The target is aminoacyl carrier protein 2 from Bradyrhizobium diazoefficiens: MHNTAINVQNRVLSVVRSVLQQNAISADVHPESRLVDIGLSSMGMVELMLKVEAEFDLILPQFEITPENFRSVKAMERMILNQLGSGSG

The starting design is a 73-residue minibinder: SLLDIPFEELSPEQQKEILRELVRVGIAGPKAIVEKYRNLPIDLQDEKVAENFFKAVREVRKELGLSGDSLNQ

Folding the sequences together gives this model.
Amino acid sequence: MHNTAINVQNRVLSVVRSVLQQNAISADVHPESRLVDIGLSSMGMVELMLKVEAEFDLILPQFEITPENFRSVKAMERMILNQLGSGSG
Amino acid sequence: SLLDIPFEELSPEQQKEILRELVRVGIAGPKAIVEKYRNLPIDLQDEKVAENFFKAVREVRKELGLSGDSLNQ
Repeated sequence: MHNTAINVQNRVLSVVRSVLQQNAISADVHPESRLVDIGLSSMGMVELMLKVEAEFDLILPQFEITPENFRSVKAMERMILNQLGSGSG
Repeated sequence: SLLDIPFEELSPEQQKEILRELVRVGIAGPKAIVEKYRNLPIDLQDEKVAENFFKAVREVRKELGLSGDSLNQ
């Protein structure tokens, strides 16, 4: 059970670091780091949204696309776990 | 050039035009398009600016059919 959550967090960290690297941002990223504080731009934020969806094969519903859910790796992890575990359809 | 003006000072339609280009090219979009918009000054630390930015992203995604709201019946 817990291995799935750890796997999601590590995958999100990897995506975030890739986006930072593409945007020439040298910053340490930890699960609780606020992405805007480490220098992620608005365009980097759009890129991050799209790359997260591709990484997890998801299309995020409108209500998940909020500043709160994209504040940190930890917040995105929670959002993704909700999407993967929801299944209510 | 629209790229020299702070994003929050652009009109809502200009903001959407920029976001449409980024969202339409996707994650693997041409590096040139990502670099074209890299330096847009947006103060996402400002809560109101961030809320407006995410609203514009949601509206563009809806226009482009990238909403998951109805896909998980």

The site centres on a hydrophobic patch formed by the target's M43, M45, V46, M49, I65 and F70, with polar N23, D37, E53 and Q62 around it. Nothing here has been assayed: the structures and all effects on binding are a model's predictions. Each trial makes a few swaps in the template, the best design so far.

What do Q45N and F54V do? Binder Q45 hydrogen-bonds to target D37, while F54, on the binder's third helix, nestles among target M45, M49, I65, P67 and F70. Computed binding goes down. The model cannot place this binder reliably; valine may be too small for the pocket, though either swap could be responsible.

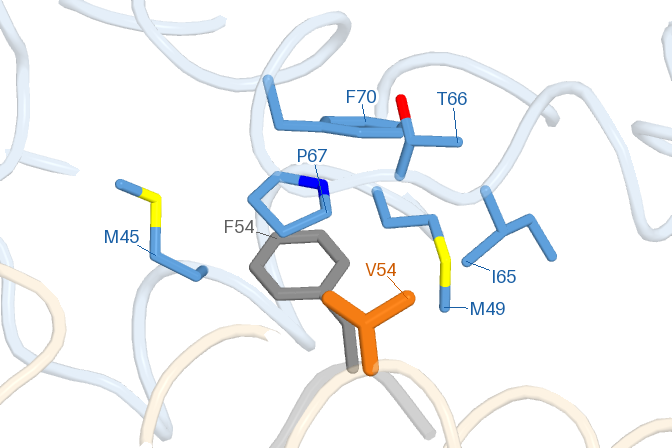
F54V, with the old side chain gray, the new one orange, and target M45, M49, I65, T66, P67 and F70 blue. Each close-up shows one of several predicted models, with close polar atoms joined by dashes; some don't hold up in repeat predictions, and the text doesn't count them.

How about F54L, with R38K, G68D and D69E? Away from the F54 pocket, binder R38 hydrogen-bonds to target Q22 and N23, and the binder's loop residues G68 and D69 lie by target P61. Predicted binding is far weaker. No dependable pose emerges, so contacts cannot tell us why.

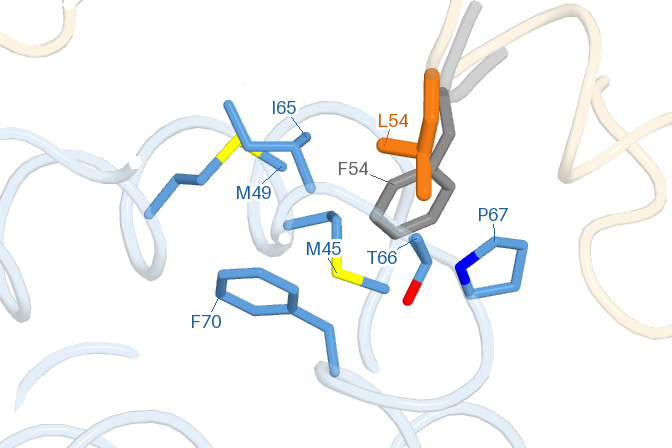
F54L amid target M45, M49, I65, P67 and F70.

What comes of I27A, F53L, R61L and S67N? Binder I27 rests on target L50, F53 on target M45 and V46, and S67 grazes target Q62; binder R61 forms a salt bridge with target E53. The design scores level with the template, which stays. It docks differently, with none of the new residues in steady contact, so it says little about their value in the original pose.

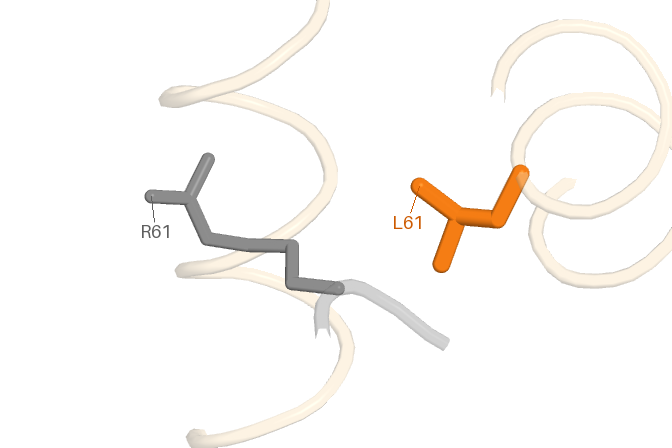
R61L, with the old binder laid onto the new pose.

What happens with L22M and Q45K? L22, on the binder's first helix, touches target M43 and V46, and the binder's loop residue Q45 meets target V36 and D37. Computed binding goes up sharply, making this the template. Binder M22 lies against target S42 and M43, K45 keeps target V36 but loses the hydrogen bond, and binder R38 gains a salt bridge to target E47. Flexible methionine may fit more easily, or lysine may suit the acidic D37 nearby; the trial cannot separate them.

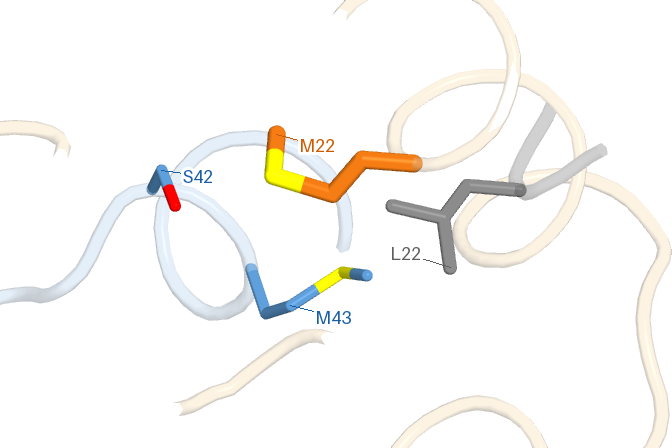
L22M beside target S42 and M43, with the old binder laid onto the new pose.

Where do G26A and R61L lead? Binder G26 skims target M43 and L50, while R61 holds target E53 and the backbone of target L60. The pair scores below the template. Binder A26 reaches target E47, but the salt bridges to target E53 and E47 both vanish, which probably outweighs the added packing.

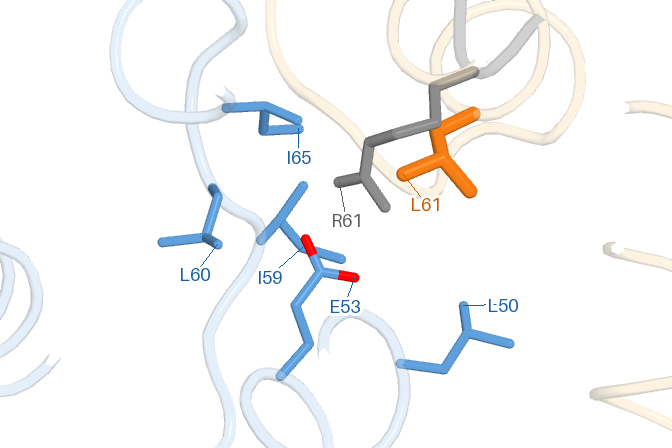
R61L near target L50, E53, L60 and I65.

And E51N with V57M? On the binder's third helix, E51 touches target P67 close to the like-charged target E68, and V57 contacts target M49 and I65. Predicted binding is stronger, and both swaps are kept. Binder M57 now also reaches target V46, while N51 only brushes target P67. Fuller packing, less charge repulsion or both could explain it.

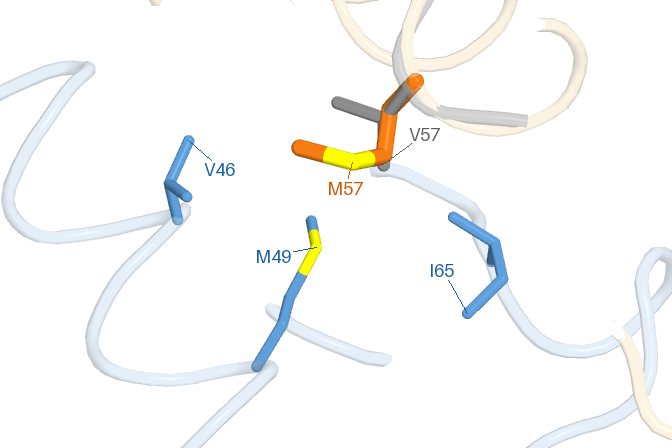
V57M with target V46, M49 and I65.

What about M22V, V25Y, L40Q and R61I? Binder M22 covers target S42, M43 and V46, binder V25 and L40 fringe that patch, and R61 pairs with target E53. Computed binding goes down steeply. There is no trustworthy pose to inspect, but isoleucine cannot make arginine's salt bridge, and tyrosine may crowd the interface.

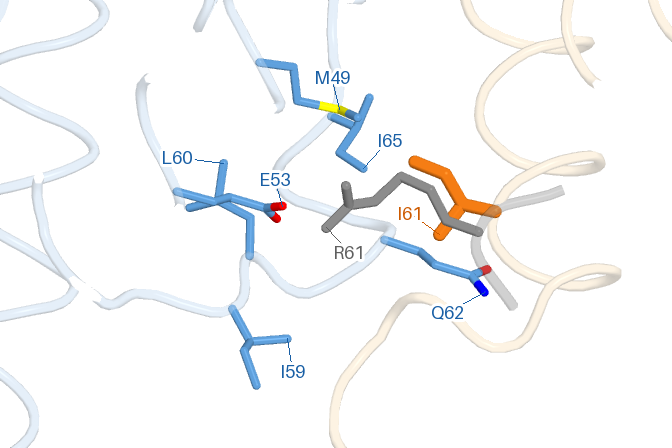
R61I near target M49, E53, L60 and I65.

How do I5T, V25A, G26A and L71E fare? Binder I5 and L71 have no lasting target contact, and V25 and G26 lightly touch target M43. The design scores slightly above the template and replaces it. The alanines make only glancing contacts, and binder I27 leaves target L50, so the contacts do not explain this small gain.

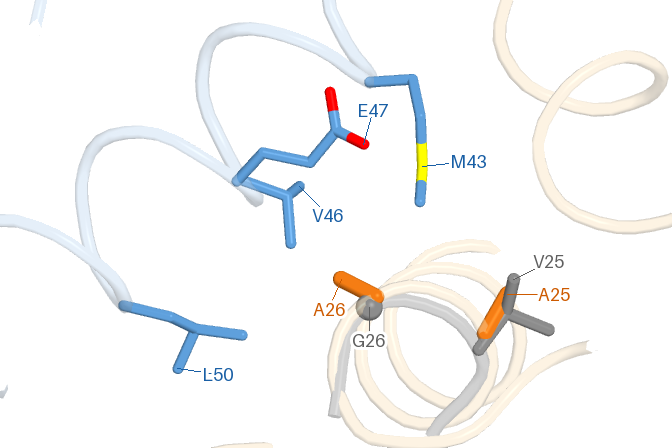
G26A and V25A beside target M43, V46, E47 and L50.

What follows from L19I, M22W, N51V and R58S? Binder L19 and M22 lie by target V46, N51 by target P67, and R58 hydrogen-bonds to the backbone of target I65. Predicted binding is much weaker. Binder W22 keeps methionine's partners, but S58 loses that bond to I65, and binder R38 loses its bridge to target E47. Those polar losses are a plausible cause.

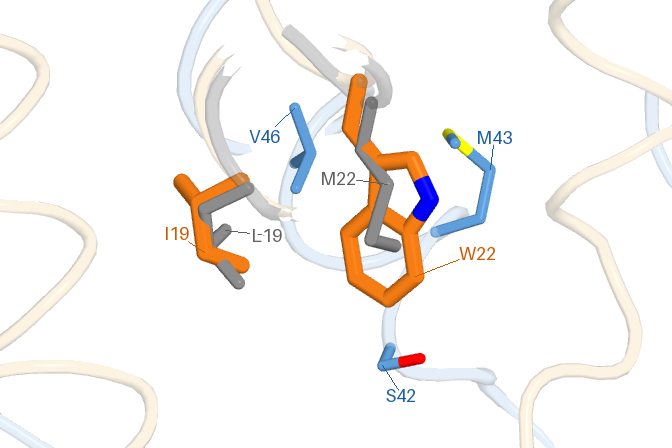
M22W and L19I by target S42, M43 and V46.

What if the swaps are R38H, N51I, F54V and D69W? Binder R38 engages target N23 and E47, N51 skirts target P67, F54 fills its pocket, and D69 meets target P61 and Q62. This scores far below the template. Binder W69 finds target Q83, but H38 loses arginine's polar bonds and V54 no longer reaches target M45, M49 or F70. New contacts at the edge seemingly cannot make up for those losses.

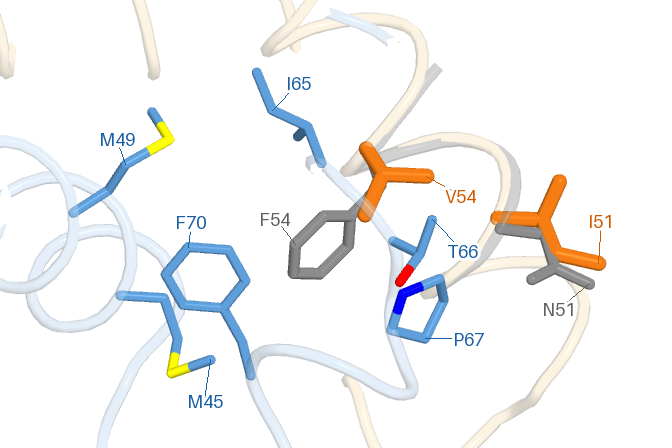
F54V and N51I with target M45, M49, I65, P67 and F70.

Do I42L and M57L change anything? Binder I42 leans on target S42, and M57 on target V46 and M49. Computed binding is about the same, and the template stays. Binder L42 keeps its partner, while L57 touches target M49 and I65, suggesting that both positions accept a similar hydrophobic side chain.

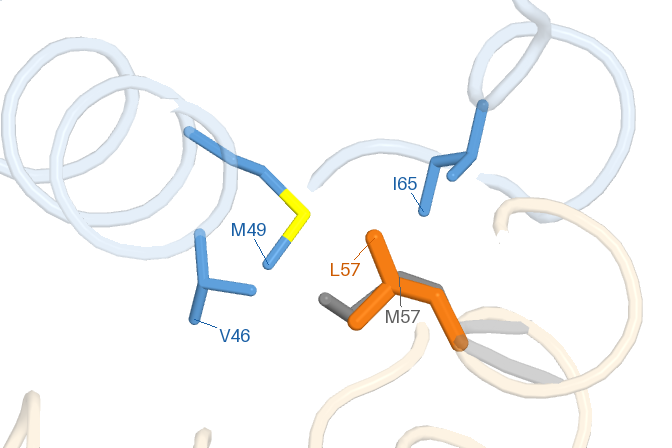
M57L with target V46, M49 and I65.

What about restoring starting residues with M22L, A25V and A26G, plus I33E? Binder M22, A25 and A26 gather around target M43, whereas I33 has no regular partner. Predicted binding hardly moves, so the swaps are not kept. Binder L22 touches target M43 and V46, and K45 now meets target D37. Methionine looks dispensable here, hinting that Q45K mattered in the earlier jump, though other changes cloud the comparison.

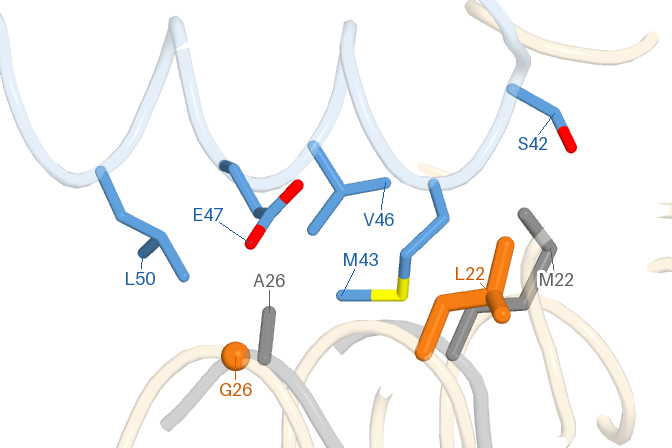
M22L and A26G near target S42, M43, V46, E47 and L50.

How does R38Y with L44M do? From the binder's second helix, R38 reaches target N23, M43 and E47; binder L44 sits against target V36, S42 and M45. Computed binding goes down. Binder Y38 bonds to the backbone of target N23 but has no charge for E47, and M44 loses target M45. Either loss could account for the drop.

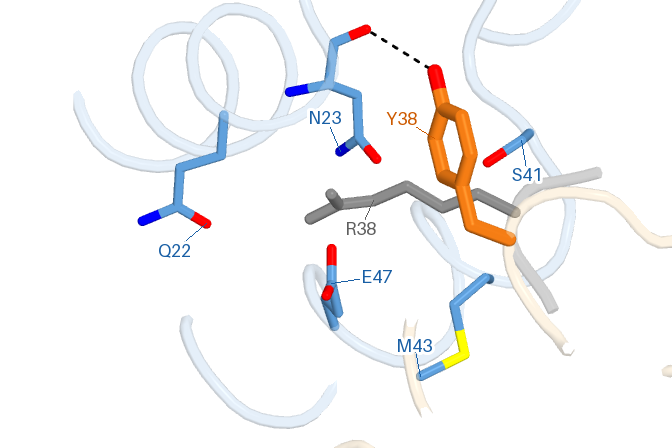
R38Y among target Q22, N23, M43 and E47.

What do R38F, K45V, F54W and R61I bring? Binder R38 and R61 make the salt bridges, K45 touches target V36, and F54 occupies the pocket. The design scores far below the template, with no reliable placement. Removing these positive charges opposite acidic residues is probably costly, and tryptophan may overfill the pocket.

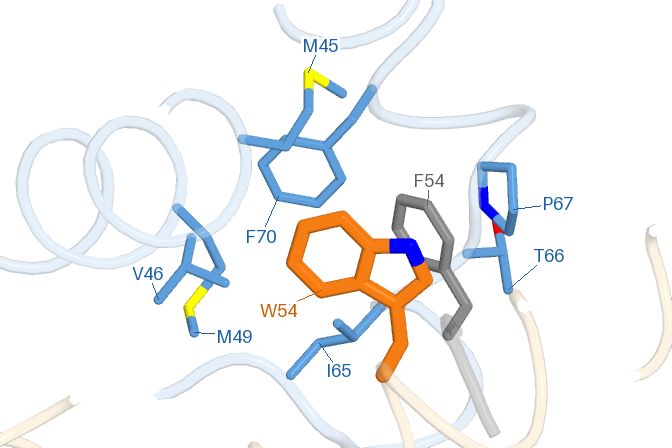
F54W amid target M45, V46, M49, I65 and F70.

And Y37V with G68K? Binder Y37 rests on target M43, and G68 shares a backbone hydrogen bond with target L60. Predicted binding is weaker. Binder V37 loses contact, K68 trades the bond for packing against target I59, and R38 lets go of target N23. Valine may be too short, or the loop may need glycine's flexibility.

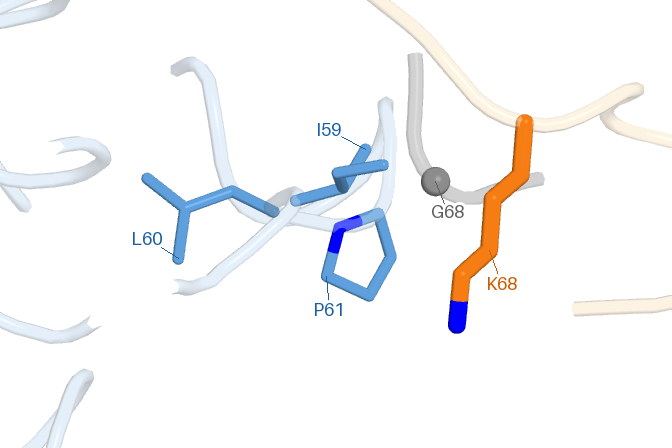
G68K beside target I59, L60 and P61.

What is the effect of K45H, F54L, M57V and R61K? Binder K45 touches target V36, F54 and M57 share target M49, and R61 bonds to target E53 and L60. Computed binding goes down a long way. Binder H45 gains hydrogen bonds and K61 keeps the salt bridge, but L54 loses target M45 and F70, and V57 loses target V46. An underfilled hydrophobic centre is the likely problem.

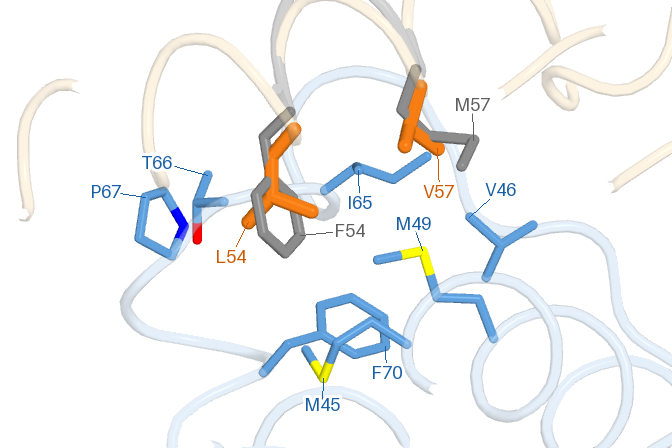
F54L and M57V with target M45, V46, M49, I65 and F70.

How does R61K fare alongside S67D? Binder R61 again starts on target E53 and L60, and S67 touches target Q62. The design scores about even with the template, which is retained. Binder K61 keeps the bridge without the bond to target L60, and D67 makes only faint contact. Charge may therefore matter more at binder position 61 than arginine's shape.

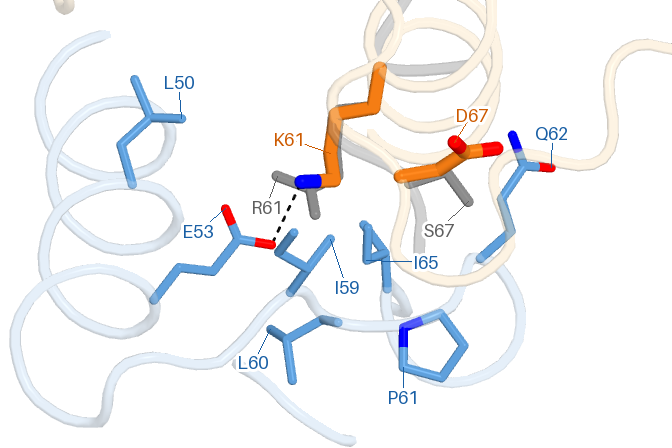
R61K and S67D near target E53, I59, L60, Q62 and I65.

The best design carries I5T, L22M, V25A, G26A, Q45K, E51N, V57M and L71E, with a confidently modelled interface and far stronger predicted binding than the start: SLLDTPFEELSPEQQKEILREMVRAAIAGPKAIVEKYRNLPIDLKDEKVANNFFKAMREVRKELGLSGDSENQ

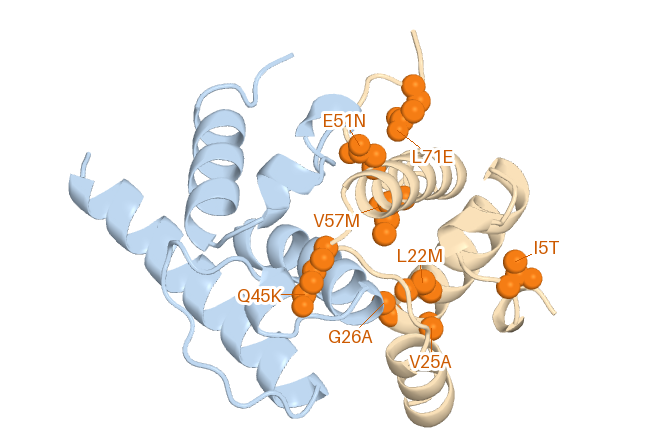
The whole final complex, with the target pale blue, the binder pale orange, and side chains that differ from the start as orange spheres.

Against this target, the predictions favor a well-filled hydrophobic centre flanked by positive charge. In the centre, they favor phenylalanine at binder position 54: every design with valine, leucine or tryptophan there scores lower, although each carries other swaps too. Methionine or leucine serves at binder positions 22 and 57, supported by binder Y37, L44 and F53.

Around the rim, they favor binder R38 facing target N23 and E47, arginine or lysine at binder position 61 facing target E53, and possibly binder K45 near target D37 and a neutral residue near target E68. Binder R58, G68 and D69 add hydrogen bonds to the target's backbone. The changes to avoid, as modelled, are those that shrink the central side chains, strip the salt bridges or give up backbone bonds at binder positions 58 and 68.